# Editing a minibinder against a DUF3775 protein

The target was a DUF3775 domain-containing protein from Hyphomicrobiales.

Target sequence: MLQDHDDDPVREELGSLISELSVDEQIDLVALTWLGRDDGRAADWDDVREQATYAHNRHTADYLCGNPLLDDHLEAGLDAIGLSCSG

Starting binder: MDKKEEIKEEMLEGLLEMFKMFKDIRREVKENLPDEDPEEVRRIIEIFRIALIIILIIILRIAKELDKDEDEREEREERFRRYRKIRKKL

All structures and outcomes here were predicted by computation, and none was tested in the lab.

## Candidate 1: Ile53Phe

When Ile53Phe was introduced, the predicted verdict for binding was severe impairment. Ile53, on the binder's second helix, had nestled against target Leu14, Leu70 and Asp71. The variant could not be placed reliably, but a rigid aromatic ring may have needed more room than this spot offered. The starting design remained the template, the best design so far and the basis for the next edit.

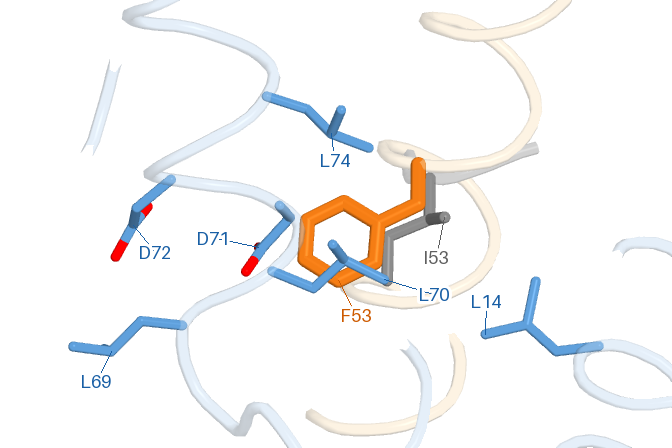
Ile53Phe overlaid on the earlier pose, with the old side chain gray, the new one orange and target residues, including Leu14, Leu70 and Asp71, blue. In every panel, a dashed line is a polar contact in that particular model; a bond that most other predictions lack is treated as absent in the text.

## Candidate 2: Ile59Val

The affinity prediction for Ile59Val was a decline from the template, and the edit was dropped. Binder Ile59, on helix 2, had only grazed target Leu83. Valine is one carbon smaller, but so faint a contact hardly explained the loss, and the variant's position on the target was uncertain.

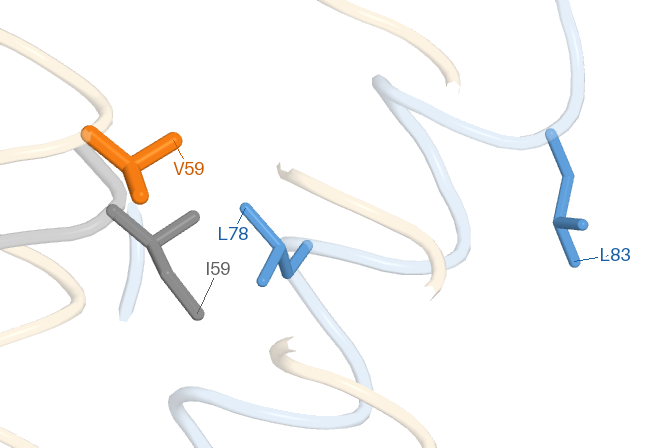
Ile59Val beside target Leu78 and Leu83.

## Candidate 3: Arg49Lys

With Arg49Lys in place, the binder was predicted to fall far short of the template. Arg49, on helix 2, had hydrogen-bonded to the target backbone at Asn67 and Pro68 and formed a salt bridge with target Asp71. The lysine variant had no trustworthy bound structure. Lysine keeps the charge but lacks arginine's broad fan of hydrogen-bond donors, so it probably could not serve these partners together. Arg49 stayed.

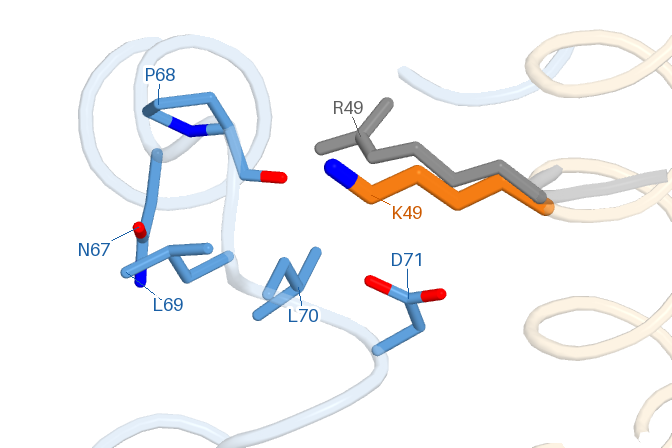
Arg49Lys overlaid on the earlier pose, near target Asn67, Pro68 and Asp71.

## Candidate 4: Leu60Phe

Once Leu60Phe was introduced, the computed verdict for binding was improvement. Leucine at this helix 2 position had rested on target Leu32, while phenylalanine also reached Asp28 and Leu78, suggesting that the ring filled a largely hydrophobic patch more completely. Nearby, binder Arg61 gained contact with target Leu21, although binder Lys64 lost its salt bridge to target Asp24. This candidate became the template.

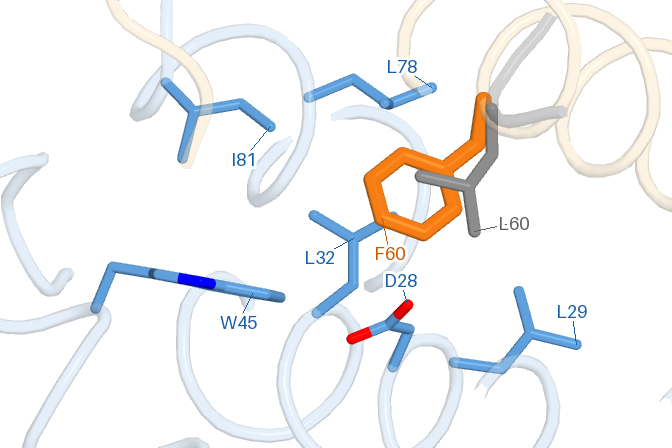
Leu60Phe among target Asp28, Leu32, Trp45 and Leu78.

## Candidate 5: Ile50Asp

For Ile50Asp, modelled affinity improved over the template. Isoleucine, on helix 2, had lain against target Val10 and Leu14. Aspartate still touched Val10 and added packing and a salt bridge with target Arg11. That pairing plausibly outweighed two new like-charge encounters, binder Asp50 with target Asp8 and binder Arg49 with target Arg11. The edit was carried forward.

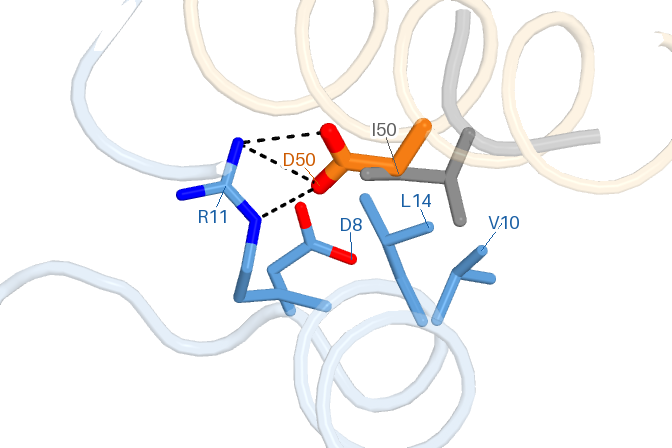
Ile50Asp with target Asp8, Val10, Arg11 and Leu14.

## Candidate 6: Ile47Val

With Ile47Val in place, the binder appeared to match the template in predicted affinity. Both side chains reached from helix 2 to target Asp8 and Val10, so the extra carbon seemed dispensable. A new salt bridge between binder Arg43 and target Asp7 brought no evident benefit, and the template was unchanged.

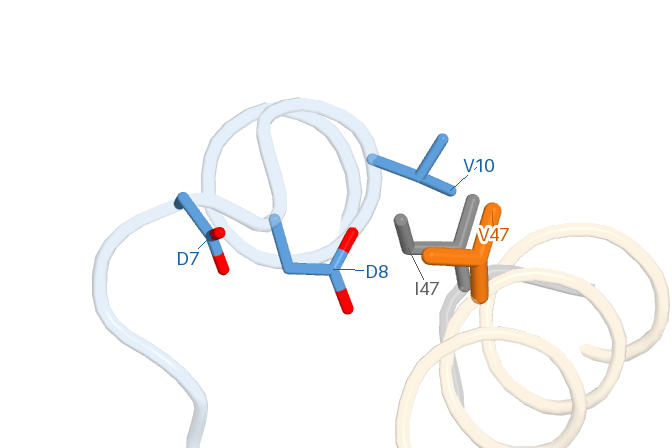
Ile47Val near target Asp7, Asp8 and Val10.

## Candidate 7: Arg26Lys and Ile53Gly

When Arg26Lys and Ile53Gly were introduced together, predicted binding improved. On helix 1, Lys26 preserved arginine's salt bridge to target Asp71. On helix 2, Ile53 had pressed against target Leu14, Leu70 and Asp71, whereas glycine only brushed Leu14, Asp71 and Leu74. Binder Leu52 now met Asp71 too.

Removing the side chain may have let the helix settle into a tight spot, which would also fit the poor showing of phenylalanine there. Neither edit was tried alone, however, so neither could take the credit. Both entered the template.

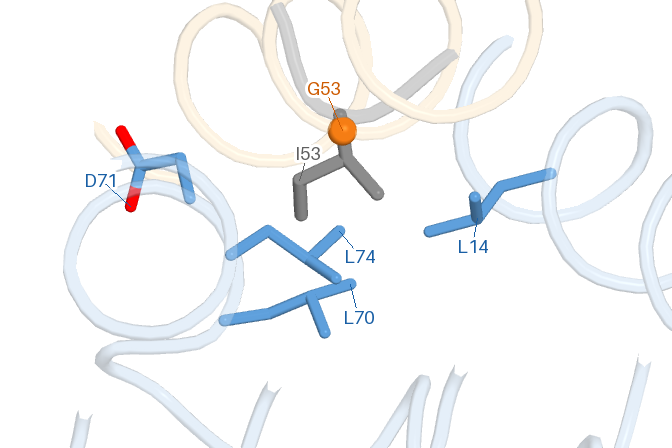
Ile53Gly facing target Leu14, Leu70, Asp71 and Leu74.

## Candidate 8: Leu52Arg

The affinity forecast for Leu52Arg was a steep decline from the template. Arginine kept leucine's contact from helix 2 to target Asp71 and added salt bridges with Asp71, Asp72 and Glu75. These attractive-looking contacts did not explain the result. One possibility was that binder Lys23 and Lys26 already served this acidic patch, leaving too little reward for stripping water from another charge. Leu52 was retained.

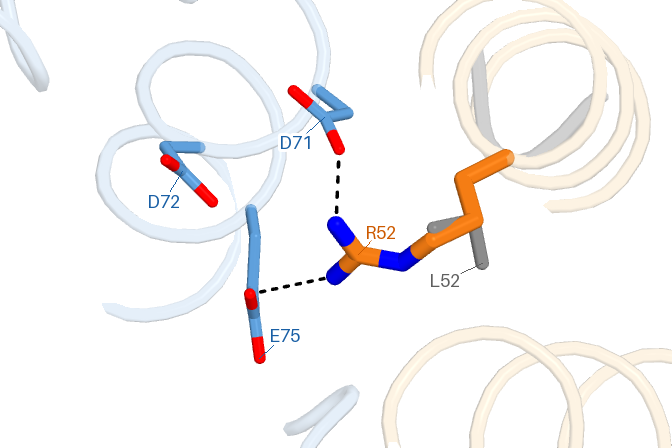
Leu52Arg beside target Asp71, Asp72 and Glu75.

## Candidate 9: Lys20Tyr

Carrying Lys20Tyr, the binder was expected to bind about as well as the template. Lysine, on helix 1, had skimmed the target's last three residues. Tyrosine leaned on one of them, Cys85, and hydrogen-bonded to its backbone. A contact with a possibly mobile chain end may have been worth little, and the edit was not kept.

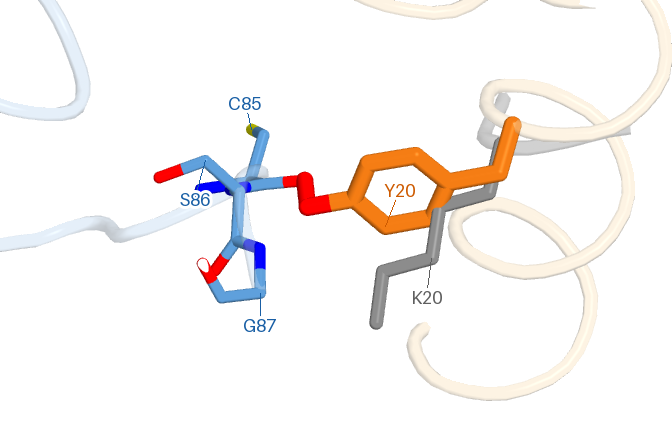
Lys20Tyr next to target Cys85, Ser86 and Gly87.

## Candidate 10: Leu56Ala and Arg82Tyr

When Leu56Ala and Arg82Tyr were introduced on helix 2, the predicted verdict for binding was essentially no change. Leu56 had touched target Asp71, Leu74, Glu75, Leu78 and Cys85, of which alanine kept only Leu74. Binder position 82 had no lasting contact in either form. New packing of binder Ile59 on target Leu78 and binder Phe60 on target Ile81 may have compensated. Neither edit was adopted.

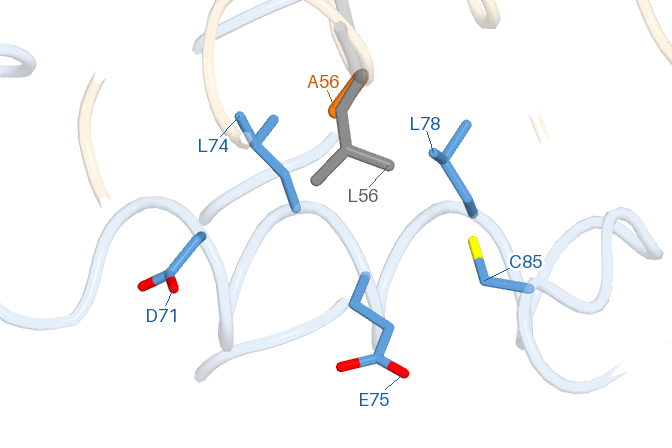
Leu56Ala with target Asp71, Leu74, Glu75, Leu78 and Cys85.

## Candidate 11: Arg81Glu

Computed affinity for Arg81Glu showed no real departure from the template. The edit reversed a charge late in helix 2, but neither side chain consistently met the target, which probably accounted for the indifference. Arg81 stayed.

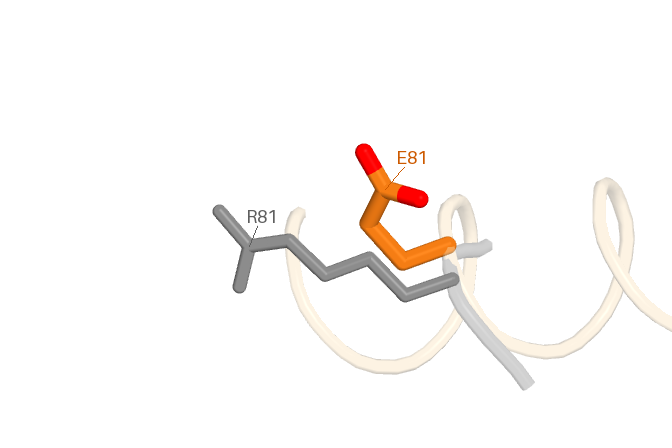
Arg81Glu, with no target residue close enough to draw.

## Candidate 12: Glu78Ala

With Glu78Ala in place, predicted binding stayed level with the template. Neither the acidic side chain nor the small, helix-friendly alanine engaged the target steadily from this part of helix 2. The edit was set aside.

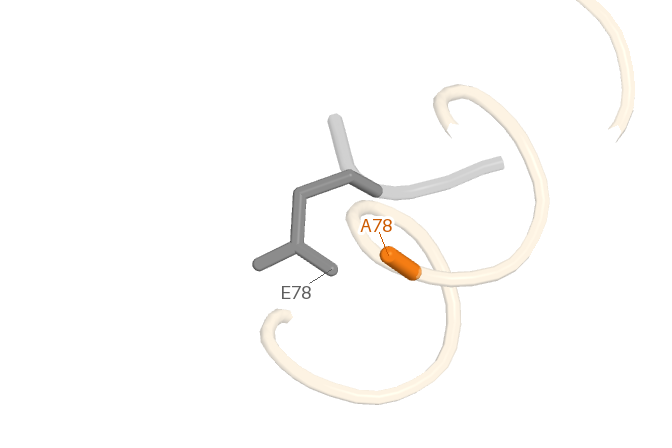
Glu78Ala, with no target residue in the immediate vicinity.

## Candidate 13: Pro34Thr and Leu52Arg

When Pro34Thr and Leu52Arg were combined, the modelled verdict for binding was heavy impairment. Position 34, in a binder loop, held no stable contact before or after. Arg52 again added salt bridges with target Asp71, Asp72 and Glu75 to leucine's simple packing on Asp71. The contacts again gave no explanation, but Leu52Arg had done similar damage alone and was the likelier cause. Both edits were discarded.

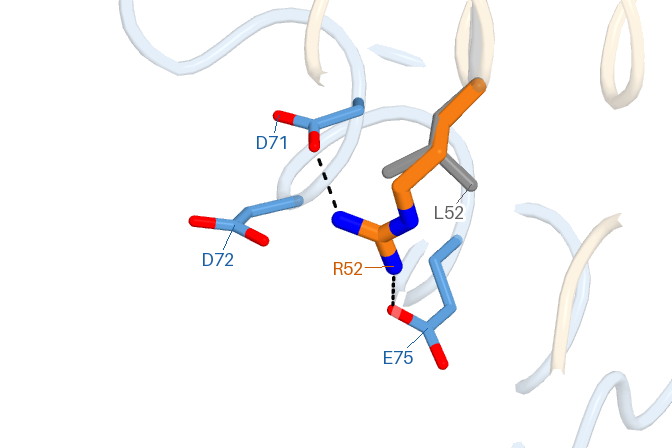
Leu52Arg in the paired candidate, near target Asp71, Asp72 and Glu75.

## Candidate 14: Gly14Arg and Glu17Gln

The affinity prediction for Gly14Arg with Glu17Gln was about the same as for the template. The pair made helix 1 more positive, which might suit an acidic target, but neither position had a regular partner there before or after. The template stood.

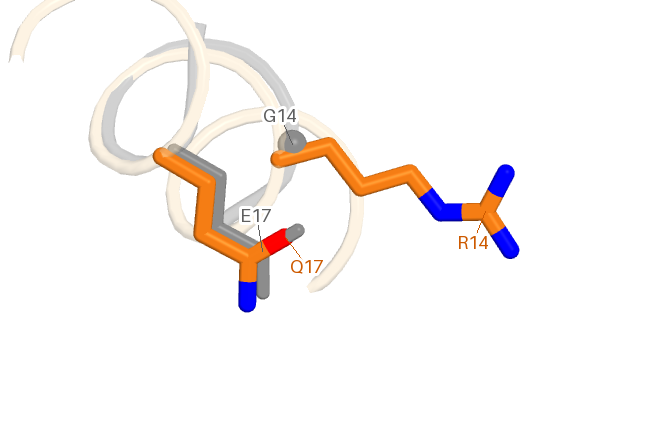
Gly14Arg and Glu17Gln, with no target residue near enough to show.

## Candidate 15: Glu9Leu

With Glu9Leu in place, the binder was predicted to roughly equal the template. The edit traded a charge for a hydrophobic side chain early in helix 1, where neither residue made persistent contact with the target. It was not carried forward.

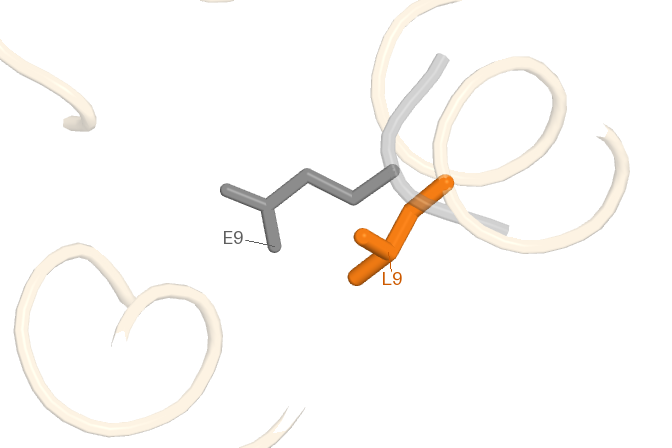
Glu9Leu, with no target residue within drawing range.

## Candidate 16: Arg84Tyr

When Arg84Tyr was introduced, the computed verdict for binding was no appreciable change. Near the end of helix 2, the aromatic ring found no steady partner on the target, just as arginine had found none. Arg84 remained.

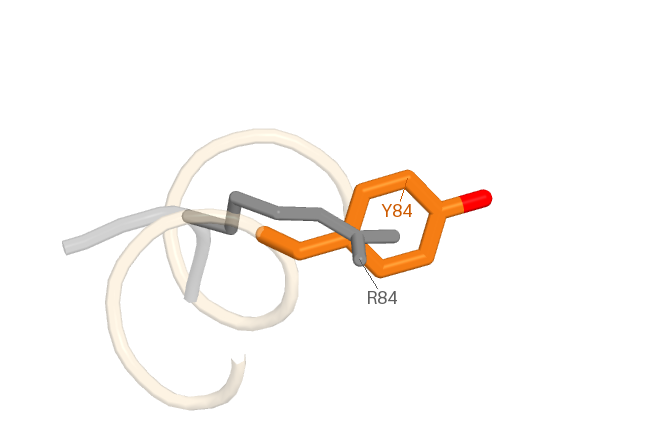
Arg84Tyr, with the old binder overlaid on the new pose and no target residue close enough to draw.

## What the target wants from a binder

The best design was candidate 7, which carried Arg26Lys, Ile50Asp, Ile53Gly and Leu60Phe. It was predicted to bind far better than the starting design, and its interface was modelled with confidence.

Final binder: MDKKEEIKEEMLEGLLEMFKMFKDIKREVKENLPDEDPEEVRRIIEIFRDALGIILIIIFRIAKELDKDEDEREEREERFRRYRKIRKKL

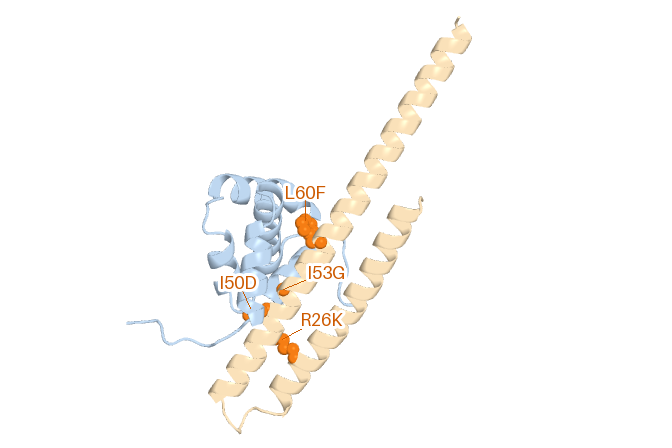
The final complex, with the target pale blue, the binder pale orange and side chains that differ from the start as orange spheres.

The predictions favored an interface carried mainly by binder helix 2. Its hydrophobic residues Ile54, Leu56, Ile57 and Phe60 covered a leucine-rich target surface. An aromatic ring was preferred to leucine at binder position 60, and isoleucine to valine at 59, while 56 tolerated alanine in a paired edit. Position 53 seemed to call for a small residue, although glycine was only tried alongside Arg26Lys.

Around that core, the predictions favored well-placed polar groups: arginine at binder position 49 to grip the target backbone around Asn67, and aspartate at 50 to pair with target Arg11. Binder Lys23, Lys26, Arg61 and Lys64 formed modelled salt bridges with target Glu75, Asp71, Glu25 and Asp28, respectively.

The binder residues to avoid, by these predictions, were phenylalanine at 53, lysine at 49 and arginine at 52, where leucine fared much better despite making no salt bridges. Edits confined to positions away from the interface left expected binding about where it was.